The target is a CBS domain-containing protein from Paenibacillaceae.

Target sequence: MANKIREIMTTDVKTVGLKEDIRTVAALMRDSDVGVIPVVEGDRCVGLVTDRDIVIRGIAENKQSFTVEDVYSKRIIGVKPETSIKEAAKLMADEQIRRLPVMDDDKLVGIVSMADLALDKNSKDEAELAVSGVSQPSSR

Starting minibinder: RRLREEDVELSEEARRQLEEDRRFFDRVMAAKDKKFFSEELRREIKEYFEEMERRIREGNFSAAEKILLEDMSSELMRKVIIAHVENQ

This is the structural model for those sequences.
């Protein structure tokens, strides 16, 4: 039964560097059917670039040709491979985010989404908790 | 079980997300380069907002439907990005 993020995470993680042209990022998002791509320098994750980042910070600002560094999100909230599914779902709810990079020390080793939680039978309740947590203040 | 406190909070969050997505698409559609957005893409965007507004109005929102809404919005954003880069 799945209990740890490493058991459900995507391990073939497509990444981009800061100088990647948005055309490359768009093709990668299309070919991988994802809306978020980790941004790396070497093997270290330095941020995320999302479809929303490109739209809001690039296209909506009338940038004609731009790179990842012009639009990416520098804030990294992630988990470890050993993080439990429940902890990851709670983190998604608490931080109001839907995708988490999975890092082993500084190295990017995977990515997990709220959809990944919802598709795993053992994690369906955790996925509902993450979605409800965005709507439901912590009762700490 | 239609309007429990959990369903009400989830519905309000879904409405906030839909409103944010609409603002993003409105800004994109108003950009000077909007001529590269095909009539088909414009129709898809319109149909997305009509369907999501209908679901919210009817109270048809669950955890699974919130995930679906977010996936559909992201898919449309990626189509906008592709249309943009292909016009460059």
């Amino acid at each position: 039964m799945a209990n740890k993020i490493r058991e459900i995470m995507t391990t073939d993680v497509k990444t981009v560097g800061l100088k990647e042209d948005i055309r490359t990022v768009a093709a990668l998002m299309r070919d991988s059917d994802v809306g978020v791509i980790p941004v790396v320098e070497g093997d270290r994750c330095v941020g995320l670039v999302t479809d929303r980042d490109i739209v809001i910070r690039g296209i909506a600002e009338n940038k004609q040709s731009f790179t990842v560094e012009d639009v990416y999100s520098k804030r990294i909230i992630g988990v470890k491979p050993e993080t439990s599914i429940k902890e990851a779902a709670k983190l998604m709810a608490d931080e109001q985010i839907r995708r988490l990079p999975v890092m082993d020390d500084d190295k990017l080793v995977g990515i997990v989404s709220m959809a990944d939680l919802a598709l795993d039978k053992n994690s369906k309740d955790e996925a509902e908790l993450a979605v409800s947590g965005v709507s439901q203040p912590s009762s700490r | 079980r239609r309007l429990r406190e959990e369903d009400v909070e989830l519905s309000e969050e879904a409405r906030r997300q839909l409103e944010e997505d609409r603002r993003f698409f409105d800004r994109v559609m108003a950009a000077k380069d909007k001529k590269f957005f095909s009539e088909e893409l414009r129709r898809e965007i319109k149909e997305y907002f009509e369907e999501m507004e209908r679901r919210i109005r009817e109270g048809n929102f669950s955890a699974a439907e919130k995930i679906l809404l977010e996936d559909m919005s992201s898919e449309l954003m990626r189509k906008v990005i592709i249309a943009h880069v292909e016009n460059q």

All structures and binding outcomes here are computed rather than measured, and they may be mistaken.

## Step 1: Val80 and His84

The changes p.Val80Trp and p.His84Asp sit in the binder's third helix, where Val80 grazes target Ile59 and His84 rests against it. Predicted binding deteriorates sharply, and the starting design remains the running best. The variant has no reliable pose. Crowding by tryptophan or a charge beside nonpolar Ile59 could be responsible.

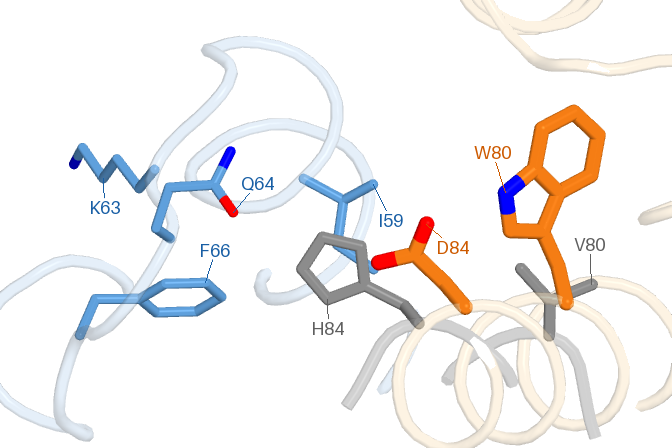
Binder p.His84Asp and p.Val80Trp near target Ile59, Lys63, Gln64 and Phe66, with old side chains gray, new ones orange and target residues blue. Each close-up shows one of several predicted models, with close polar atoms joined by dashes; the text goes by what most predictions agree on, which may be fewer bonds.

## Step 2: Glu9, Glu13 and Ala31

This step combines p.Glu9Leu, p.Glu13Ile and p.Ala31Ile. Binder Glu9 hydrogen-bonds to target Ser135 through the backbone, Glu13 has no stable contact, and Ala31 brushes target Asn62. The set is predicted to be roughly neutral for binding and is dropped. Ile31 meets target Ile59 and Ala60, but the Ser135 bond goes and binder Ile81 leaves target Ala26, so gains and losses may cancel.

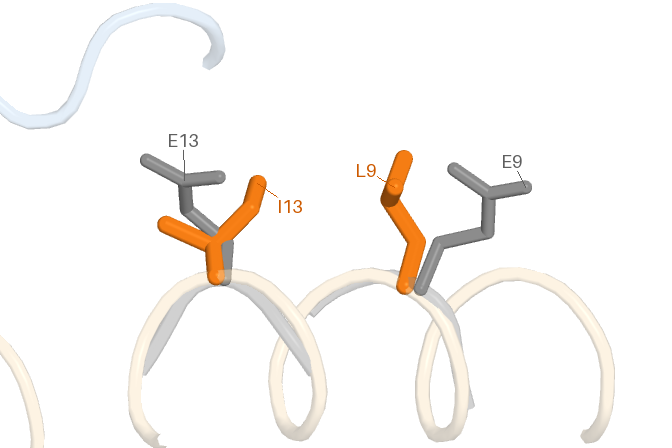
Binder p.Glu13Ile and p.Glu9Leu, with the old binder overlaid on the new pose and no target residue in range.

## Step 3: Ala63, Met77 and Arg78

The third helix takes p.Ala63Lys, p.Met77Trp and p.Arg78Thr. Ala63 touches target Val131, and Met77 lies against target Asp51, Arg52 and Val55. Arg78 forms salt bridges with target Asp33 and Asp51, contacts Met29 and bonds to the Val34 backbone. Predicted affinity falls relative to the running best, which stands. No dependable pose emerges. Threonine cannot replace arginine's reach or charge, though all three changes are suspect.

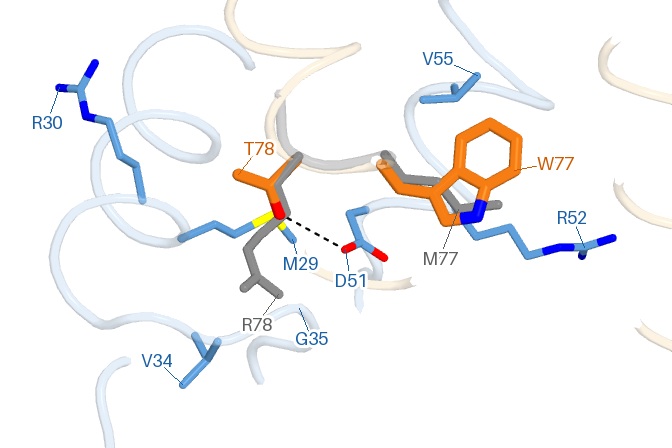
Binder p.Arg78Thr and p.Met77Trp with target Met29, Val34, Asp51, Arg52 and Val55.

## Step 4: Glu13 and Arg78

Here p.Glu13Ile, away from the interface, accompanies p.Arg78Asn, which replaces the binder's link to target Asp33 and Asp51. The pair weakens predicted binding and is discarded. The pose is uncertain. Since Ile13 appears in the neutral step 2, the short, uncharged Asn78 is the likelier cause.

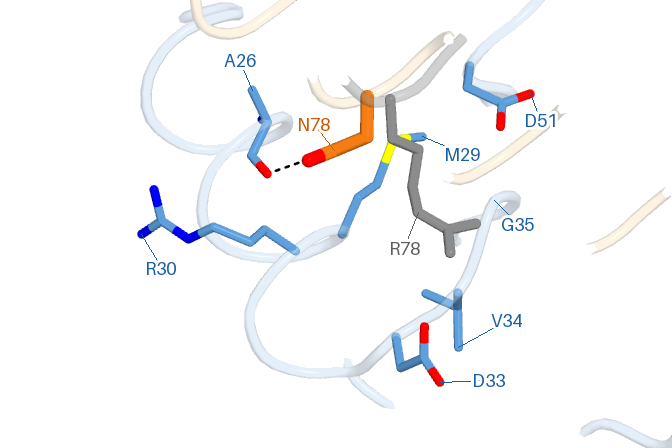
Binder p.Arg78Asn with target Met29, Asp33, Val34 and Asp51.

## Step 5: Glu9 and Val80

The change p.Glu9Lys alters the binder loop that bonds to target Ser135, and p.Val80Pro replaces a residue skimming target Ile59. Together they are predicted to be highly detrimental and are not kept. No trustworthy pose is found. Proline lacks the amide hydrogen a helix needs and may distort the binder's main contact helix.

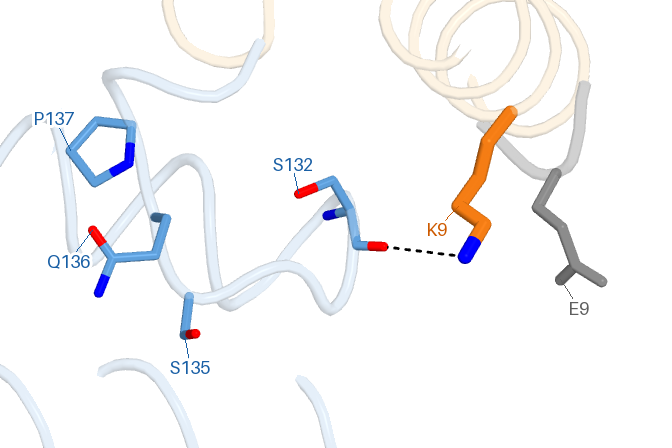
Binder p.Glu9Lys near target Ser132, Ser135, Gln136 and Pro137.

## Step 6: Lys34

The lone change p.Lys34Glu reverses a charge in a binder loop with no lasting target contact. Predicted binding improves, and this variant becomes the running best. Glu34 also stays clear of the target, while binder Val28 gains contact with target Ala60. The effect is presumably indirect, perhaps through loop shape or overall charge.

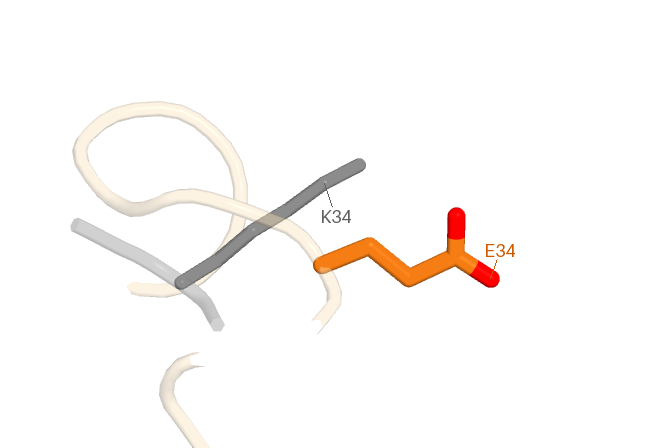
Binder p.Lys34Glu, with the old binder overlaid on the new pose and no target residue in range.

## Step 7: Ala31 and Ser73

Next come p.Ala31Gly and p.Ser73Lys. Binder Ala31 lightly touches target Ile59, Ala60 and Asn62, and Ser73 just reaches target Arg52. The pair is a predicted improvement for binding and carries forward. Gly31 makes no stable contact and Lys73 sits near the likewise positive Arg52, so neither explains the gain directly. A shifted pose may help: binder Arg27 now bonds to the target's Ala60 backbone, and binder Glu86 pairs with target Arg30.

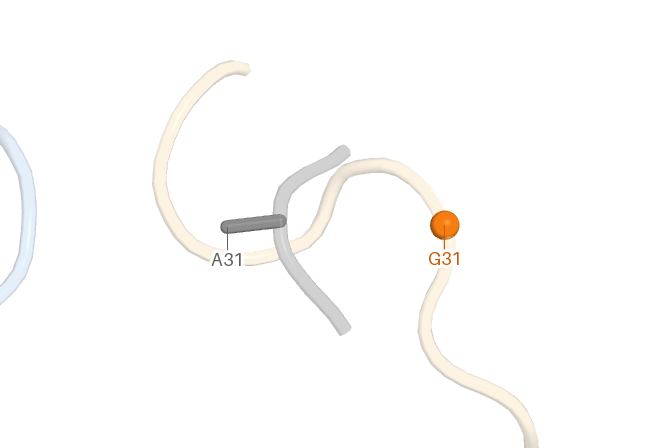
Binder p.Ala31Gly, with the old binder overlaid on the new pose and no target residue in range.

## Step 8: Glu70 and Ser74

This step applies p.Glu70Trp and p.Ser74Asp to the third helix. Glu70 has no firm contact in the running best, while Ser74 hydrogen-bonds to target Asp51. Predicted affinity falls steeply, and both changes are dropped. Without a credible pose, neither tryptophan's bulk nor the new acid near Asp51 can be singled out.

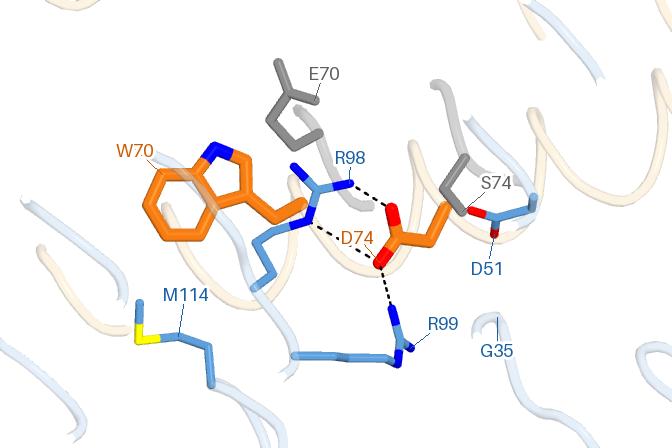
Binder p.Ser74Asp and p.Glu70Trp with target Asp51, Arg98, Arg99 and Met114.

## Step 9: Phe36 and Ser74

Now p.Ser74Asp, at the binder's hydrogen bond to target Asp51, joins p.Phe36Ala, at a loop residue off the interface. The pair greatly weakens predicted binding, so the running best holds. Asp74 forms a salt bridge with target Arg98 but lies close to negative Asp51. The pose moves, and binder Asp21 and Arg27 lose their bonds to target Arg52 and Ala60. In this background, the costs apparently outweigh the new bridge.

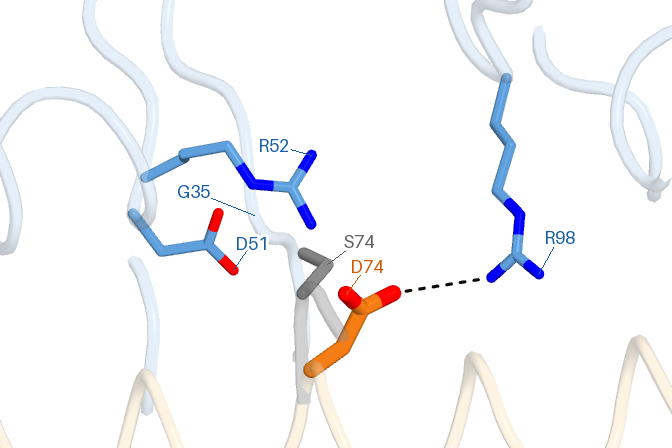
Binder p.Ser74Asp with target Gly35, Asp51, Arg52 and Arg98.

## Step 10: Arg78

On its own, p.Arg78Trp replaces the binder arginine that bridges target Asp33 and Asp51 and lies along Val34 and Gly35. It is predicted to be severely detrimental to binding and is rejected. No reliable pose remains. With threonine and asparagine also in poorer variants, this acidic site seems to need a long, positive side chain.

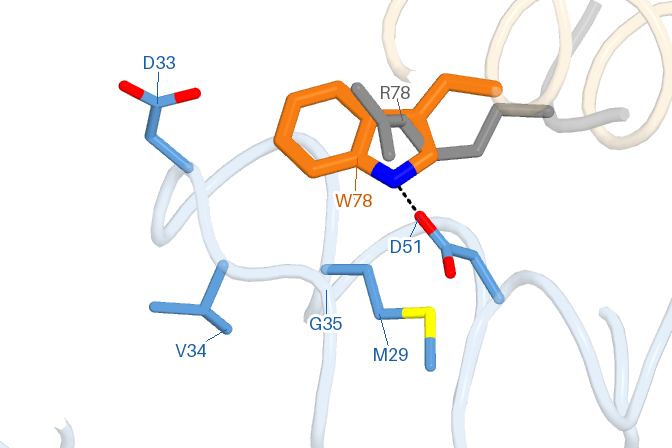
Binder p.Arg78Trp with target Met29, Asp33, Val34, Gly35 and Asp51.

## Step 11: Asp21, Phe36 and Arg42

The changes are p.Asp21Gln, p.Phe36Ala and p.Arg42Asn. Of the old binder residues only Asp21 engages the target, through a salt bridge to Arg52. Predicted binding improves, and all three enter the running best.

Gln21 gives up the bridge and Ala36 stays off the interface. Asn42, in the second helix, rests on target Ile59 and hydrogen-bonds to its backbone and to Asn62, a role suited to a short amide. The pose shifts: first-helix contacts recede, while binder Arg2, Glu39 and Lys46 reach target Asp33, Asn62 and Ala60, respectively. Asn42 plausibly contributes, but is not tested alone.

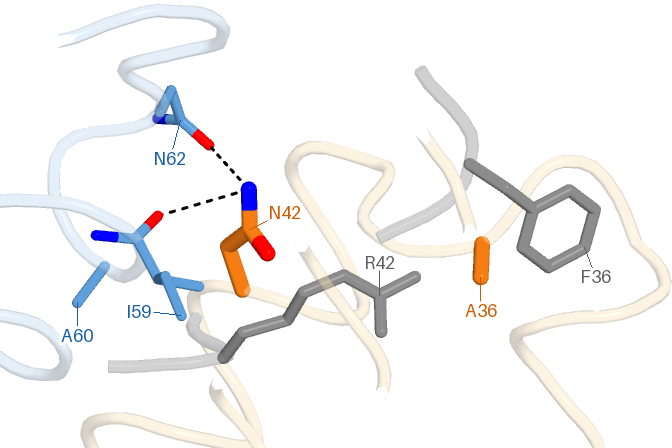
Binder p.Arg42Asn and p.Phe36Ala near target Ile59, Ala60 and Asn62, with the old binder overlaid on the new pose.

## Step 12: Leu69 and Met77

The binder takes p.Leu69Phe, at a position without steady contact, and p.Met77Tyr, where methionine lies on target Asp51, Arg52 and Val55. The pair is a predicted setback for binding and is dropped. Tyr77 keeps those neighbors and adds target Ile56, but binder Ile82 and Val85 leave target Ala26. The ring may lever the helix end away.

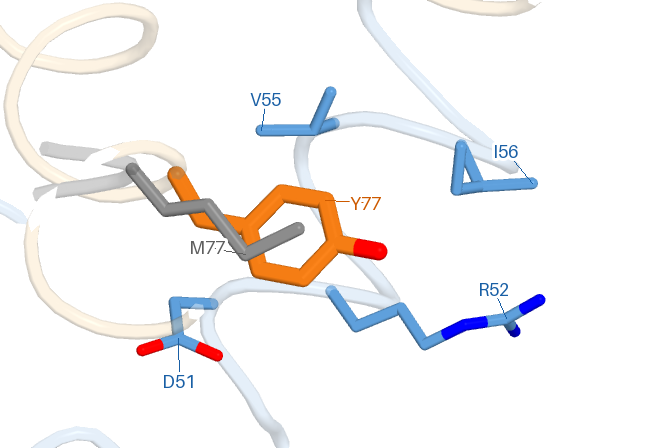
Binder p.Met77Tyr with target Asp51, Arg52, Val55 and Ile56.

## Step 13: Asp71 and Met77

This step pairs p.Asp71Ile with p.Met77Phe. Binder Asp71 grazes target Arg98, and Met77 covers target Asp51, Arg52 and Val55. Predicted affinity falls far below the running best, which stays. The pose is unresolved. Every aromatic tried at 77 belongs to a poorer variant, suggesting that flexible methionine fits better, although each comes with other changes.

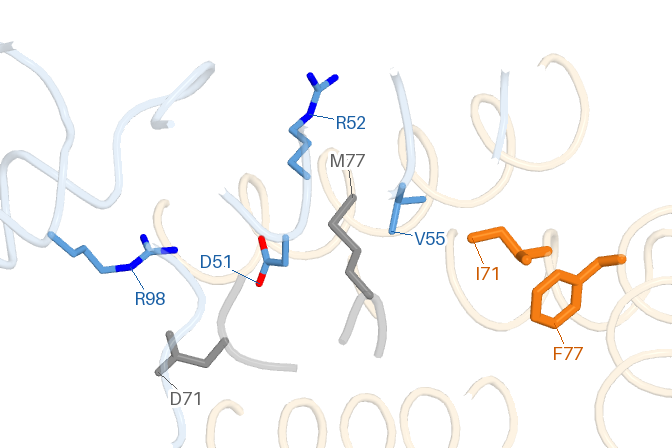
Binder p.Met77Phe and p.Asp71Ile overlaid on the earlier pose, with target Asp51, Arg52, Val55 and Arg98.

## Step 14: Arg2 and Phe49

With p.Arg2Gln and p.Phe49Met, the binder alters a salt bridge to target Asp33 and a second-helix contact with target Val55. The pair has little effect on predicted binding and is not adopted. Gln2 loses the bridge, while Met49 spreads across target Arg52, Val55 and Ile56. This may offset a pose shift that draws binder Ser74 and Met77 off target Asp51.

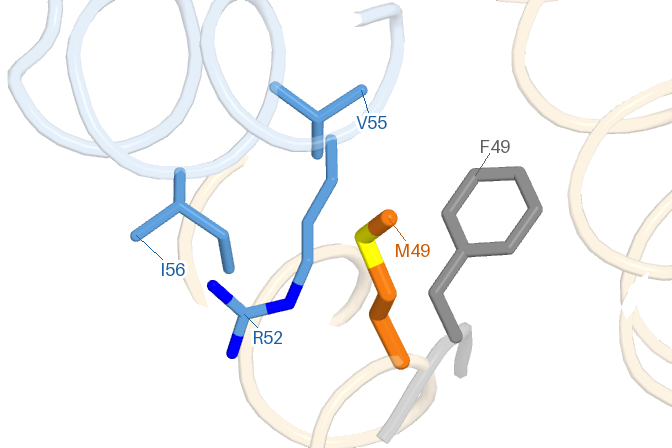
Binder p.Phe49Met with target Arg52, Val55 and Ile56.

## Step 15: Arg2, Asn42 and Ile81

The set comprises p.Arg2Asn, p.Asn42Met and p.Ile81Tyr. Binder Arg2 pairs with target Asp33, Asn42 bonds to target Ile59 and Asn62, and Ile81 nestles among target Ala26, Asp51, Ile54 and Val55. The combination is predicted to be strongly detrimental and is discarded. It yields no convincing pose. Methionine cannot reproduce the amide's hydrogen bonds, and tyrosine may overfill the site at 81.

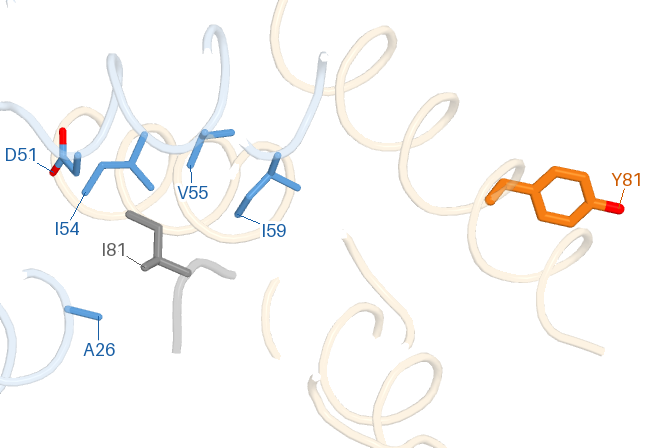
Binder p.Ile81Tyr overlaid on the earlier pose, with target Ala26, Asp51, Ile54, Val55 and Ile59.

## Step 16: Glu53 and Ile82

Both p.Glu53Ala and p.Ile82Val shorten binder side chains. Glu53 forms a salt bridge with target Arg52, and Ile82 touches target Ala26 and Arg30. Predicted binding remains comparable, and the running best is unchanged. Ala53 loses its partner and Val82 retains only Arg30. New contacts from binder Glu86 to target Arg30 and binder Gln88 to target Gln64 may compensate.

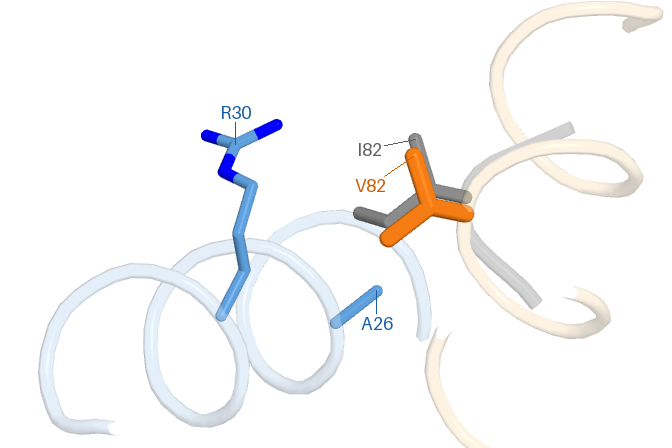
Binder p.Ile82Val with target Ala26 and Arg30.

## Step 17: Phe49, Ala63 and Gln88

This step introduces p.Phe49Val, p.Ala63Tyr and p.Gln88Glu. Binder Phe49 touches target Val55, Ala63 currently has no stable partner, and Gln88 brushes target Arg23 and Gln64. The set is neutral for predicted binding and is left behind. In a shifted pose, Val49 meets target Ile56, Tyr63 covers target Met114 and Val131, and Glu88 is free. That nonpolar patch seems to accept a ring, without net gain here.

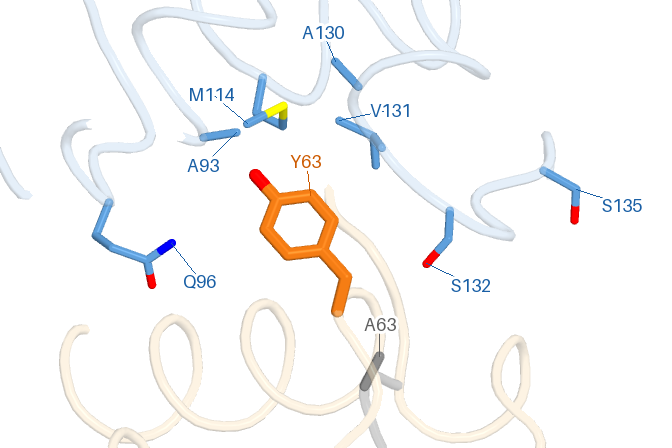
Binder p.Ala63Tyr with target Met114, Ala130, Val131 and Ser135.

## Step 18: Arg27 and Ser74

Here p.Arg27Glu accompanies p.Ser74Asp. Binder Arg27 no longer holds the target, while Ser74 still bonds to target Asp51. Predicted affinity rises, making this variant the running best.

Glu27 makes no stable contact. Asp74 remains near Asp51 but bridges to both target Arg98 and Arg99. Binder Leu3, Arg57 and Ala63 gain target Leu119, Ser135 and Glu128, respectively, though binder Arg78 loses target Asp33. Given steps 8 and 9, aspartate's value seems to depend on context: the pose reached in step 11 may let it engage both arginines, and Glu27 may also contribute.

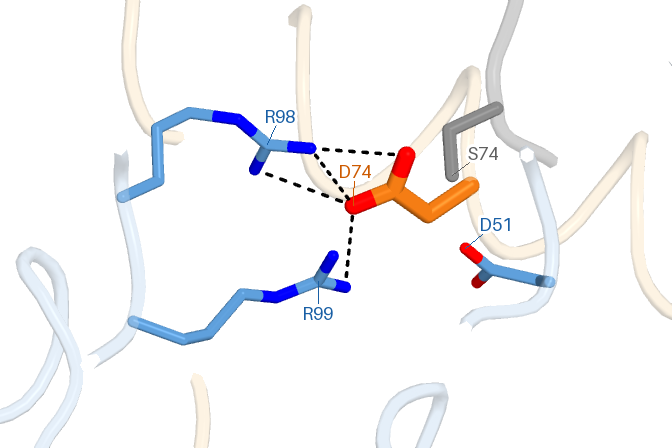
Binder p.Ser74Asp with target Asp51, Arg98 and Arg99.

## Step 19: Glu86

The change p.Glu86Arg reverses a charge near the binder's C-terminus, at a residue now without steady contact. It has essentially no effect on predicted binding and is not kept. Arg86 lies near positive target Arg30, but repulsion at this edge seems cheap.

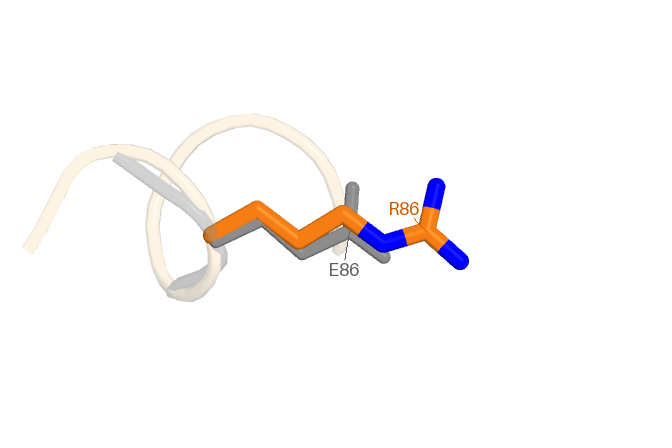
Binder p.Glu86Arg, with no target residue close enough to draw.

## The resulting design

The overall best is the step 18 variant, which carries p.Asp21Gln, p.Arg27Glu, p.Ala31Gly, p.Lys34Glu, p.Phe36Ala, p.Arg42Asn, p.Ser73Lys and p.Ser74Asp. It is predicted to bind far better than the start, with a confidently modelled interface.

Final sequence: RRLREEDVELSEEARRQLEEQRRFFDEVMAGKDEKAFSEELNREIKEYFEEMERRIREGNFSAAEKILLEDMKDELMRKVIIAHVENQ

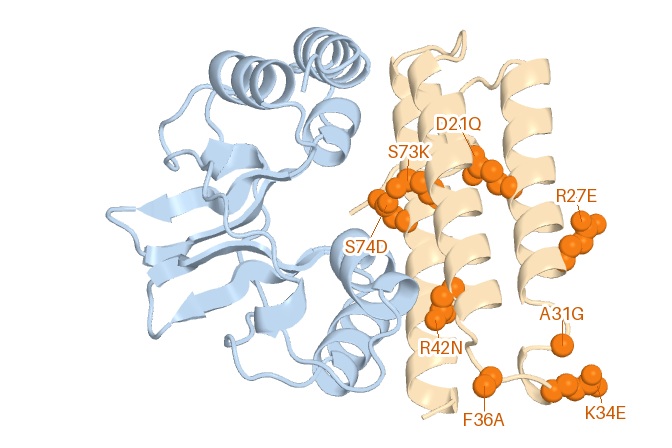
The whole final complex, with the target pale blue, the binder pale orange and side chains that differ from the start as orange spheres.

## What the target wants

The predictions favor a binder anchored by its third helix. The clearest preference is arginine at binder position 78, facing target Asp51. Around it, they favor flexible Met77 against target Arg52 and Val55, and aliphatic Ile81, Ile82 and Val85 around target Ala26. Further along, binder Ile67 covers target Met114 and Val131, while acidic Glu70 and Asp74 meet the basic patch of target Arg98 and Arg99. Asp74 is favored only in the variant where it reaches both arginines.

On the flank, the predictions favor a small amide at binder position 42 bonding to target Ile59 and Asn62, with His84 also resting on Ile59. Binder positions 49, 63, 82 and 86 appear more tolerant.

They disfavor replacing Arg78. On the weaker evidence of combined changes, they also disfavor aromatic rings at binder positions 70, 77, 80 and 81, proline within the third helix, and an acid at 84.